Target, bacterial large ribosomal subunit protein bL25: MSNFSLPAETRAKTGKGASRALRREGRVPVVVYGGNAEPVAAHVEEKELVRLLNTGNFFDGEVEIVVDGAAVKTVAKDVAVHPVTDRPEHVDFLRV

Starting binder, an 84-residue minibinder: PTVEELLRRFLEEELRRYGASPAAVEVADMLLDEMLLVAEEDEERLERAGSGGPAELAIREYGRAMMRYFRRIYAVLEADAARR

Co-folded model of the target and the binder:
Amino acid sequence: MSNFSLPAETRAKTGKGASRALRREGRVPVVVYGGNAEPVAAHVEEKELVRLLNTGNFFDGEVEIVVDGAAVKTVAKDVAVHPVTDRPEHVDFLRV
Amino acid sequence: PTVEELLRRFLEEELRRYGASPAAVEVADMLLDEMLLVAEEDEERLERAGSGGPAELAIREYGRAMMRYFRRIYAVLEADAARR
């Protein structure tokens, strides 16, 4: 079992405008890639992501991404944070 | 076409020439969008602050975004190569 579970919703469209709108709504764009499946573009709630980041163990274990009710086991590979605000802007998840 | 569109086409073509799968190219496109957004948001914040930071600060922040982008693409390509 993964150490963390993170609910996510798929994104219908990507791009700068869409990402900006999500962040204004308190959602953080993410990508799930790797494995033998197509990449998934999704978004997660910023408050939940920050809670997991503050554990100090976010990168040390598995993160279960729950997309539309389907769980995907991943590891977090990278978190992009804003250099001034330190708010998360994007997370890259690799399927395991 | 815009500069952004030309950059995207160039990166996609280069990735395909290196043997990246269509899935890896798609991830690279998504990550490029995020890098460009960060650069745009930094520019907007500097404009709101008036004569905010010096040009050096703006170039530094853009350079950091570019370095992160390439690190992220490297990880994607490693995972893609392992699939072969």

The site spans a β-sheet face of the target (including Pro29, Val31, Tyr33, Asp78, Ala80, His90 and Asp92), a helix bearing Ser19, Arg20 and Arg23, and the surrounding loops. The starting binder lays its second helix across this surface, with acidic side chains toward the target's Lys16, Arg20 and Arg23, while arginines on its third helix reach the target's aspartates. Every structure and binding effect described here is computed, and none has been measured.

## Candidate 1: E61M

With E61M, the binder is predicted to bind the target about as before. Glu61, on the binder's third helix, only grazes the target's Pro83, and methionine finds no lasting partner. A hydrophobic side chain seems to have little to offer this far out, and the starting design stays.

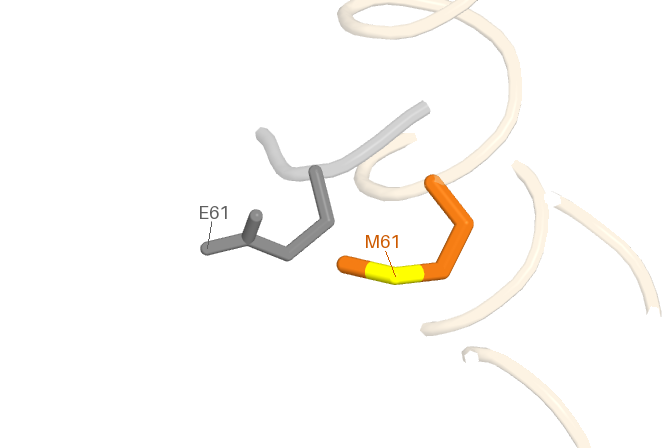
E61M, with the old binder laid onto the new pose, the old side chain gray and the new one orange; no target residue, otherwise blue, is close enough to draw. In every panel, a dashed line is a polar contact in that particular model; some don't hold up in repeat predictions, and the text doesn't count them.

## Candidate 2: D42Y

D42Y yields a binder that is modelled to grip the target more firmly than the starting design. On the second helix, Asp42 gives up a hydrogen bond to the target's His82, and tyrosine makes no consistent contact in this model. Elsewhere, the binder's Glu40 settles against the target's Lys16, and its Arg72 against Asp92. Shedding a charge from an acidic stretch of helix may help, but the contacts give no clear explanation. D42Y is carried forward.

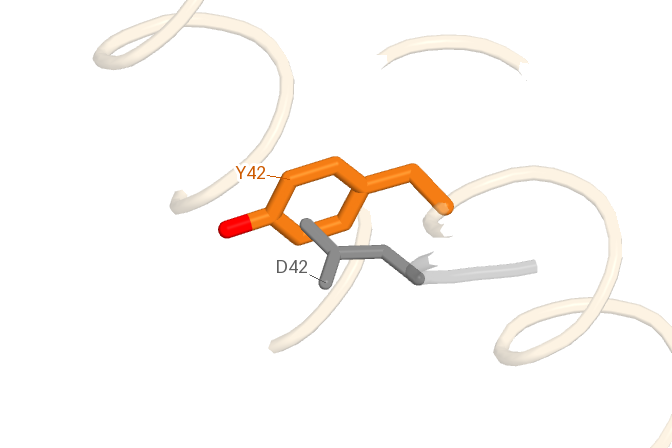
D42Y, with the old binder laid onto the new pose and no target residue near enough to draw.

## Candidate 3: V27Q

Adding V27Q should make binding much weaker. Val27, on the binder's second helix, nestles among the target's Val31, Pro39, Val40 and Ala41; with glutamine, the binder can no longer be placed reliably. A longer, polar side chain probably fits this hydrophobic patch poorly and buries an amide without partners. Valine stays.

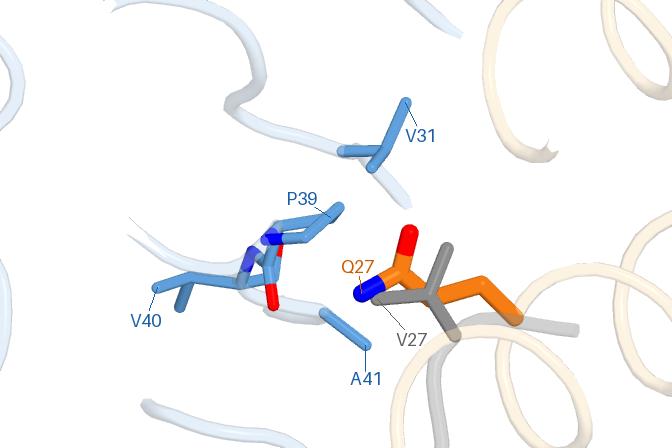
V27Q with the target's Val31, Pro39, Val40 and Ala41.

## Candidate 4: D29G

When D29G is applied, predicted binding is essentially unchanged. The binder's Asp29, on the second helix, merely brushes the target's Arg11, and glycine has no side chain to reach it. Nearby, the salt bridge to Arg11 passes from the binder's Asp33 to its Glu34, which suggests that this edge can rearrange at little cost. The change is not kept.

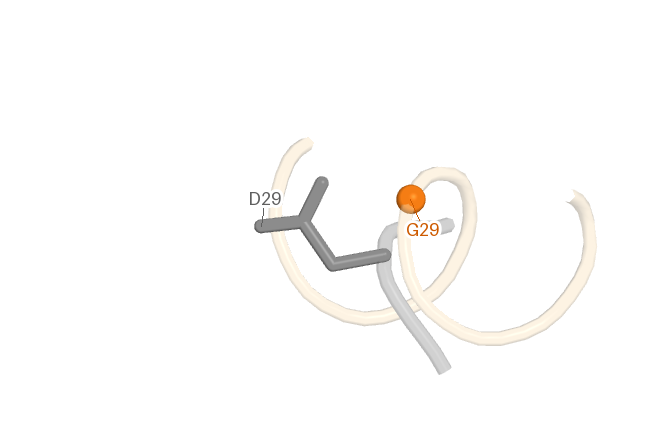
D29G, with no target residue close enough to draw.

## Candidate 5: E34Y

Under E34Y, the modelled interaction is strongly disfavoured. Glu34, midway along the binder's second helix, hydrogen-bonds to the target's Ser19, forms a salt bridge with Arg23 and rests on Pro29. Tyrosine lies against Ser19 and Pro29 but makes neither polar link, and the binder's Arg68 also loses its hold on the target's Asp78 and the Val79 backbone. A bulky, largely nonpolar ring appears ill suited to these polar surroundings. Glutamate stays.

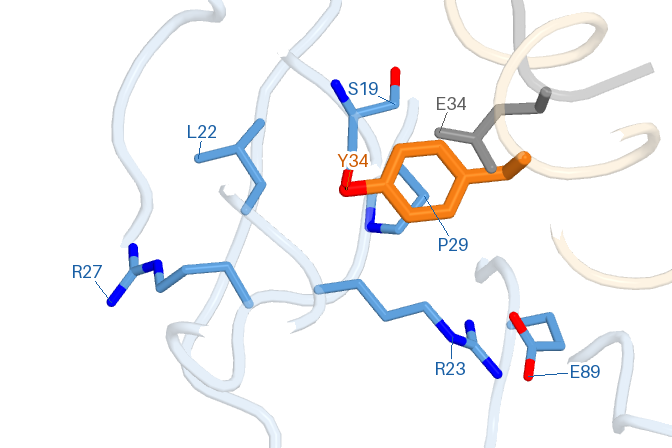
E34Y with the target's Ser19, Leu22, Arg23, Arg27, Pro29 and Glu89.

## Candidate 6: A79I

Carrying A79I, the binder is expected to bind as readily as before. Alanine and isoleucine both touch the target's Tyr33 from the third helix, but with isoleucine the binder's Val76 loses contact with that ring. The larger side chain seems to trade one contact for another, and it is not adopted.

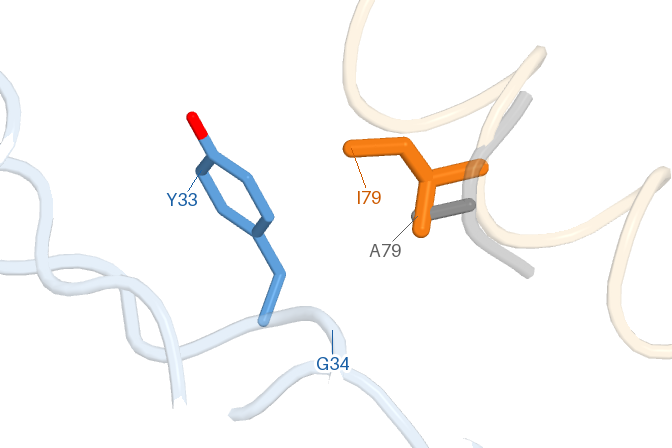
A79I with the target's Tyr33 and Gly34.

## Candidate 7: M30L

M30L yields a predicted grip about as firm as that of the best design so far. Met30, on the binder's second helix, lies against the target's Arg11, Pro29 and Ala41. Leucine keeps Arg11 and exchanges the others for Thr14, while the binder's Glu34 again takes over Asp33's salt bridge to Arg11. Either hydrophobic shape appears acceptable, and methionine remains.

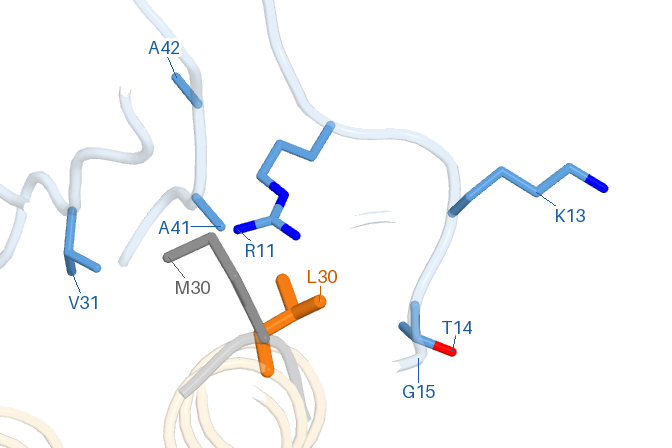
M30L with the target's Arg11, Lys13, Thr14, Gly15, Val31, Ala41 and Ala42.

## Candidate 8: E34N

Adding E34N should make little difference to binding. Asparagine replaces the salt bridge to the target's Arg23 with a hydrogen bond and stays against Pro29, though the bond to Ser19 goes. Set beside the tyrosine result, this suggests that a modest polar group matters more at binder position 34 than a negative charge. The change is not kept.

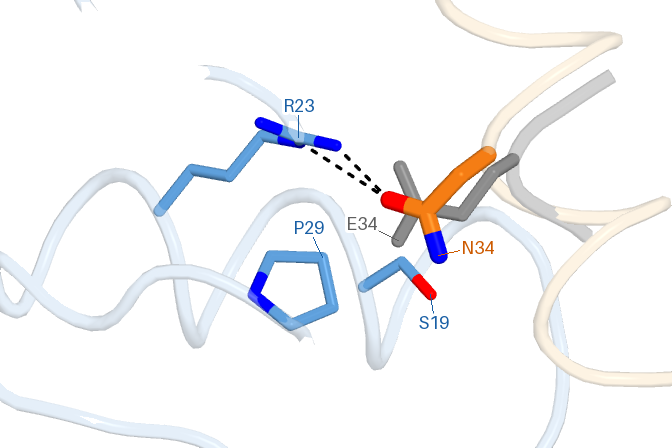
E34N with the target's Ser19, Arg23 and Pro29.

## Candidate 9: E34L

When E34L is applied, predicted binding weakens sharply. No dependable binding pose emerges, so there are no new contacts to interpret. Leucine is close to asparagine in size but cannot hydrogen-bond to the target's Ser19 or Arg23 as glutamate does, which points to lost polarity as the likely cause. Glu34 is retained.

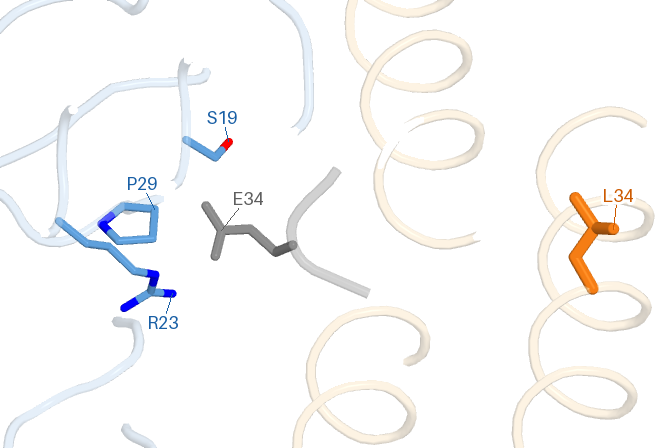
E34L laid onto the earlier design's pose, with the target's Ser19, Arg23 and Pro29.

## Candidate 10: A23M

Under A23M, the computed interaction is disfavoured. Ala23, near the start of the binder's second helix, sits against the target's Glu38 and Pro39, whereas methionine touches only Glu38. Farther along, the binder's Met30 leaves the target's Pro29, and its Asp33 loses links to Arg11 and the Lys16 backbone. The longer side chain may prevent this end of the helix from seating closely. Alanine stays.

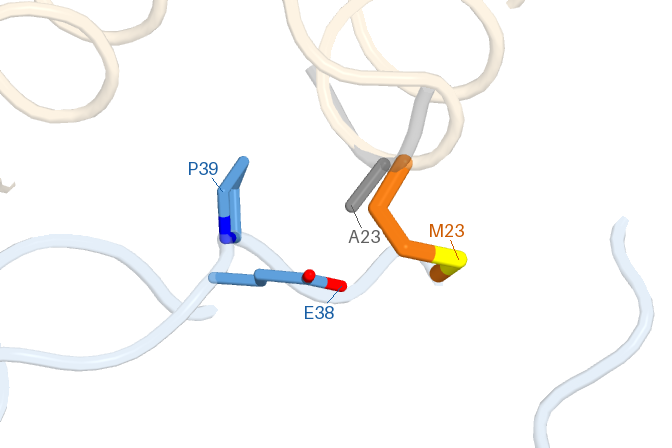
A23M with the target's Glu38 and Pro39.

## Candidate 11: R72Y

With R72Y, the binder is predicted to bind the target more readily. Arg72, on the third helix, lies against the target's His90 and Asp92, hydrogen-bonding to the first and forming a salt bridge with the second. Tyrosine gives up those bonds but spreads over Asp78, Ala80, His90 and Asp92, and hydrogen-bonds to Asp78. The binder's Tyr69 now meets His90 too, and its Glu34 hydrogen-bonds to His90 in place of Ser19.

A flat ring with a polar tip plausibly suits this part of the sheet, covering its surface while still offering an aspartate a partner. R72Y joins D42Y in the best design so far.

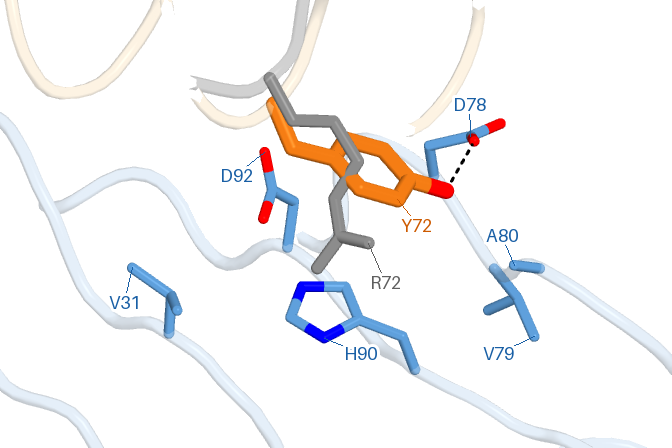
R72Y with the target's Val31, Asp78, Val79, Ala80, His90 and Asp92.

## Candidate 12: E41D

E41D yields a binder modelled to hold the target just as firmly. Glu41, on the second helix, sits near the like charge of the target's Glu89, while the shorter aspartate hydrogen-bonds to His82 instead. The exchange looks helpful but brings no clear gain, and it is not kept.

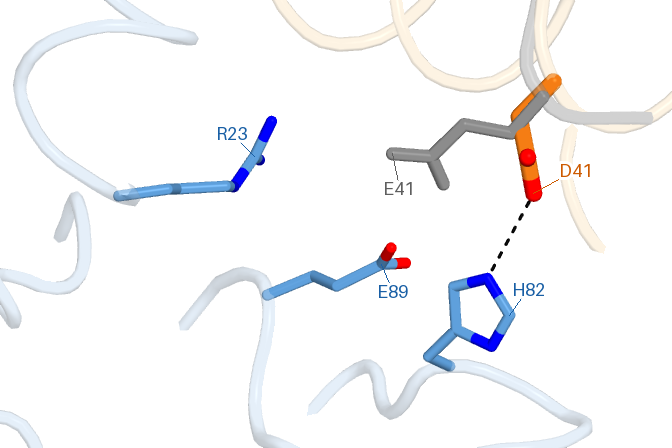
E41D with the target's Arg23, His82 and Glu89.

## Candidate 13: R83P

Adding R83P should leave binding much the same. Arg83, at the end of the binder's third helix, lies along the target's loop residues Asn36, Ala37 and Glu38; proline only skims Asn36. These terminal contacts seem to contribute little, and proline has little helix left to disrupt here. Arginine remains.

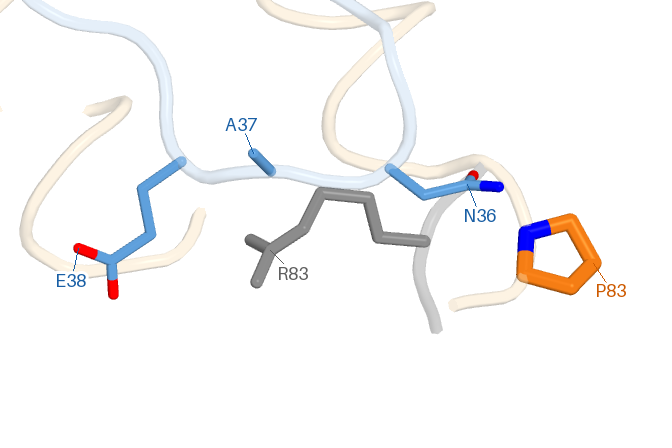
R83P with the target's Asn36, Ala37 and Glu38.

## Candidate 14: Y42F

When Y42F is applied, binding is expected to hold steady. In the best design so far, the binder's Tyr42 now leans on the target's Pro83. Phenylalanine makes no persistent contact, and the binder's Glu61 meets Pro83 instead. The earlier gain from replacing aspartate therefore seems not to depend on the hydroxyl. Tyrosine stays.

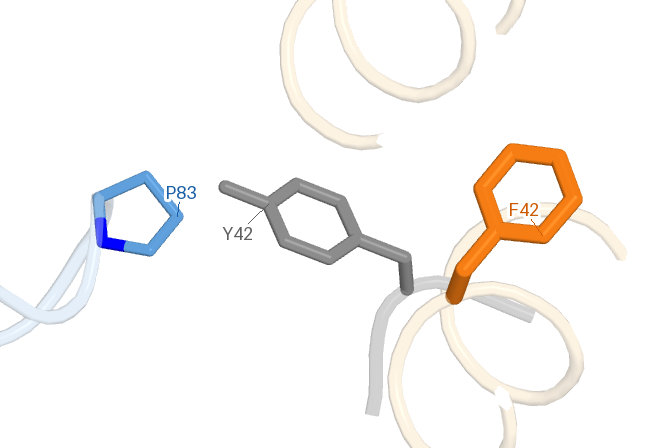
Y42F with the target's Pro83.

## Candidate 15: E41Q

Under E41Q, the predicted interaction is largely unaffected. Glutamine removes the like-charge pairing with the target's Glu89 and only lightly touches that residue and His82, while the binder's Glu34 regains a salt bridge to Arg23. Together with the aspartate result, this suggests that repulsion from Glu89 costs little. The change is not adopted.

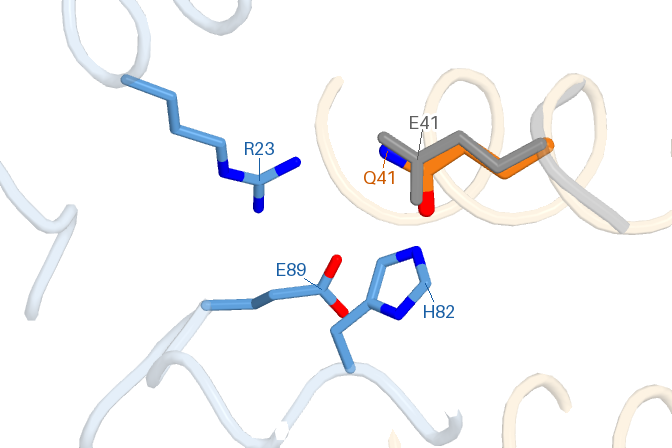
E41Q with the target's Arg23, His82 and Glu89.

## Candidate 16: L31I

With L31I, the binder is expected to bind the target more readily. Both leucine and isoleucine, on the binder's second helix, rest against the target's Val31, and the visible gain lies elsewhere, where the binder's Tyr69 reaches the target's Ala80. Branching closer to the backbone may let the helices settle better on the sheet, though the contacts do not establish this. L31I is carried forward with D42Y and R72Y.

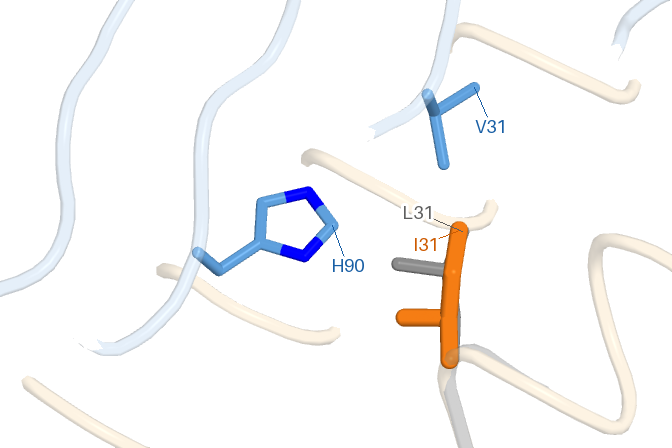
L31I with the target's Val31 and His90.

## Candidate 17: E34I

E34I yields a far looser predicted grip than the best design so far. Isoleucine keeps glutamate's contact with the target's Pro29 and His90 but cannot hydrogen-bond to the histidine. The second helix appears to shift: the binder's Ile31 leaves the target's Val31 and its Leu37 leaves Ser19, while its Met30 and Asp33 pick up Pro29 and Gly17, respectively. As with leucine and tyrosine, hydrophobic contact seems a poor substitute for a polar link here. Glutamate stays.

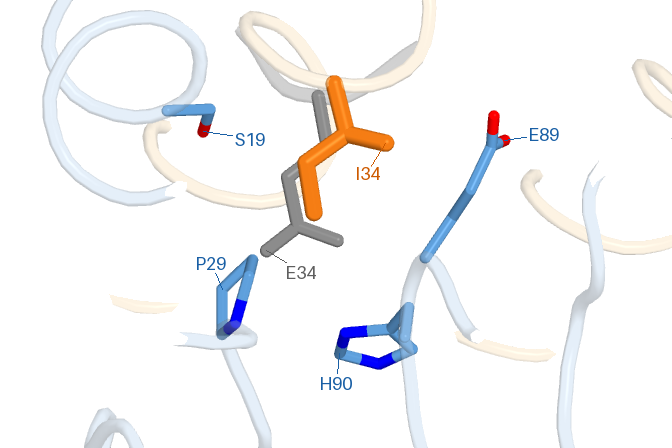
E34I with the target's Ser19, Pro29, Glu89 and His90.

## Candidate 18: E40D

Adding E40D should make binding neither tighter nor weaker. Glu40, on the binder's second helix, forms a salt bridge with the target's Arg20, and aspartate pairs with Lys16 instead. With basic partners within reach of either acid, side-chain length seems unimportant. The change is not kept.

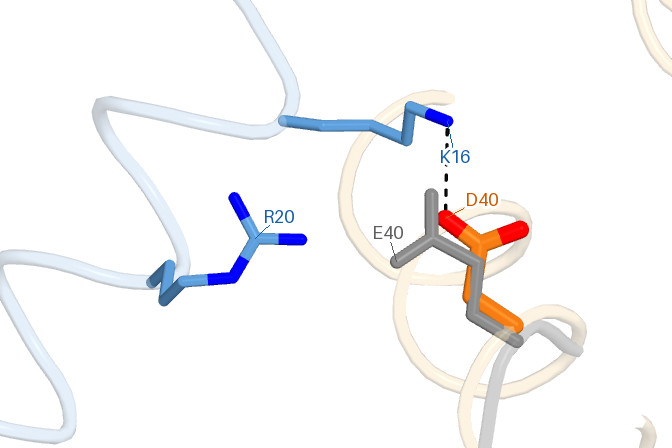
E40D with the target's Lys16 and Arg20.

## Candidate 19: E34Q

When E34Q is applied, modelled binding stays about level. Glutamine remains against the target's Pro29 and swaps the hydrogen bond to His90 for one to the Glu89 backbone. Like asparagine, it suggests that binder position 34 can do without its charge, and can switch partners, provided it keeps a hydrogen bond. Glu34 is retained.

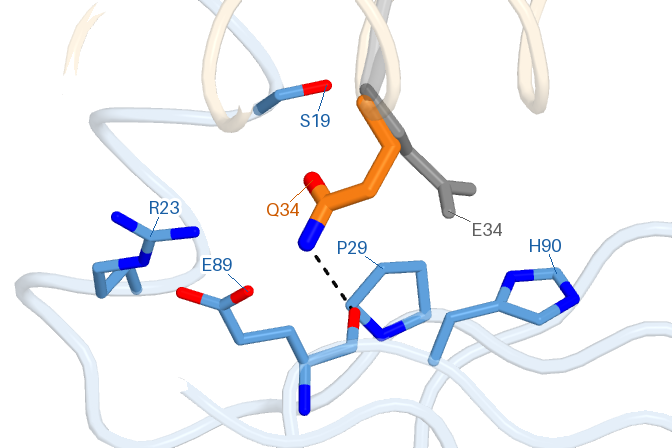
E34Q with the target's Ser19, Arg23, Pro29, Glu89 and His90.

## The resulting design

The best design overall carries L31I/D42Y/R72Y: PTVEELLRRFLEEELRRYGASPAAVEVADMILDEMLLVAEEYEERLERAGSGGPAELAIREYGRAMMRYFRYIYAVLEADAARR

It is predicted to bind far better than the starting design, and its interface is modelled with confidence.

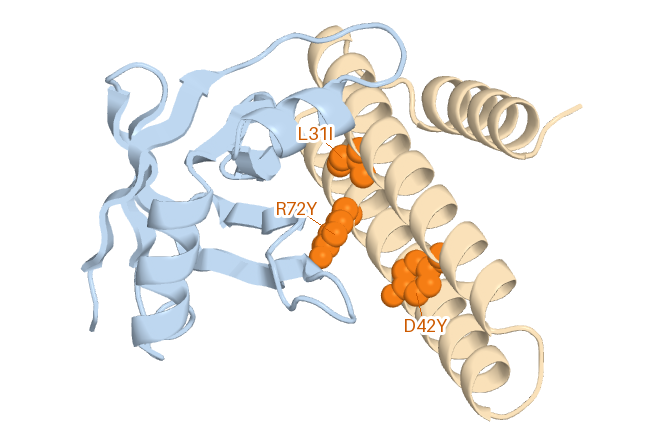
The final complex, with the target pale blue, the binder pale orange and the side chains that differ from the start as orange spheres.

## What the target wants

The predictions favour a close hydrophobic fit for the binder's second helix: a small residue at 23 against the target's Glu38 and Pro39, valine at 27 in the patch formed by Val31, Pro39, Val40 and Ala41, and isoleucine over leucine at 31, against Val31. Binder position 34, beside the target's Pro29 and His90, calls for a modest hydrogen-bonding side chain, with glutamate, glutamine and asparagine all serving.

On the third helix, they favour tyrosine over arginine at 72, covering the target's Asp78, Ala80, His90 and Asp92, with the binder's Tyr69 and Arg68 alongside. At binder position 42, an aromatic residue fares better than aspartate, for reasons that remain unclear. Either acid at 40 finds a partner in the target's Lys16 or Arg20, and binder positions 29, 30, 41, 61, 79 and 83 tolerate the changes tried without a clear gain.

The changes to avoid, by these predictions, are added bulk at 23 and, above all, a longer polar side chain at 27 or a hydrophobic or aromatic one at 34.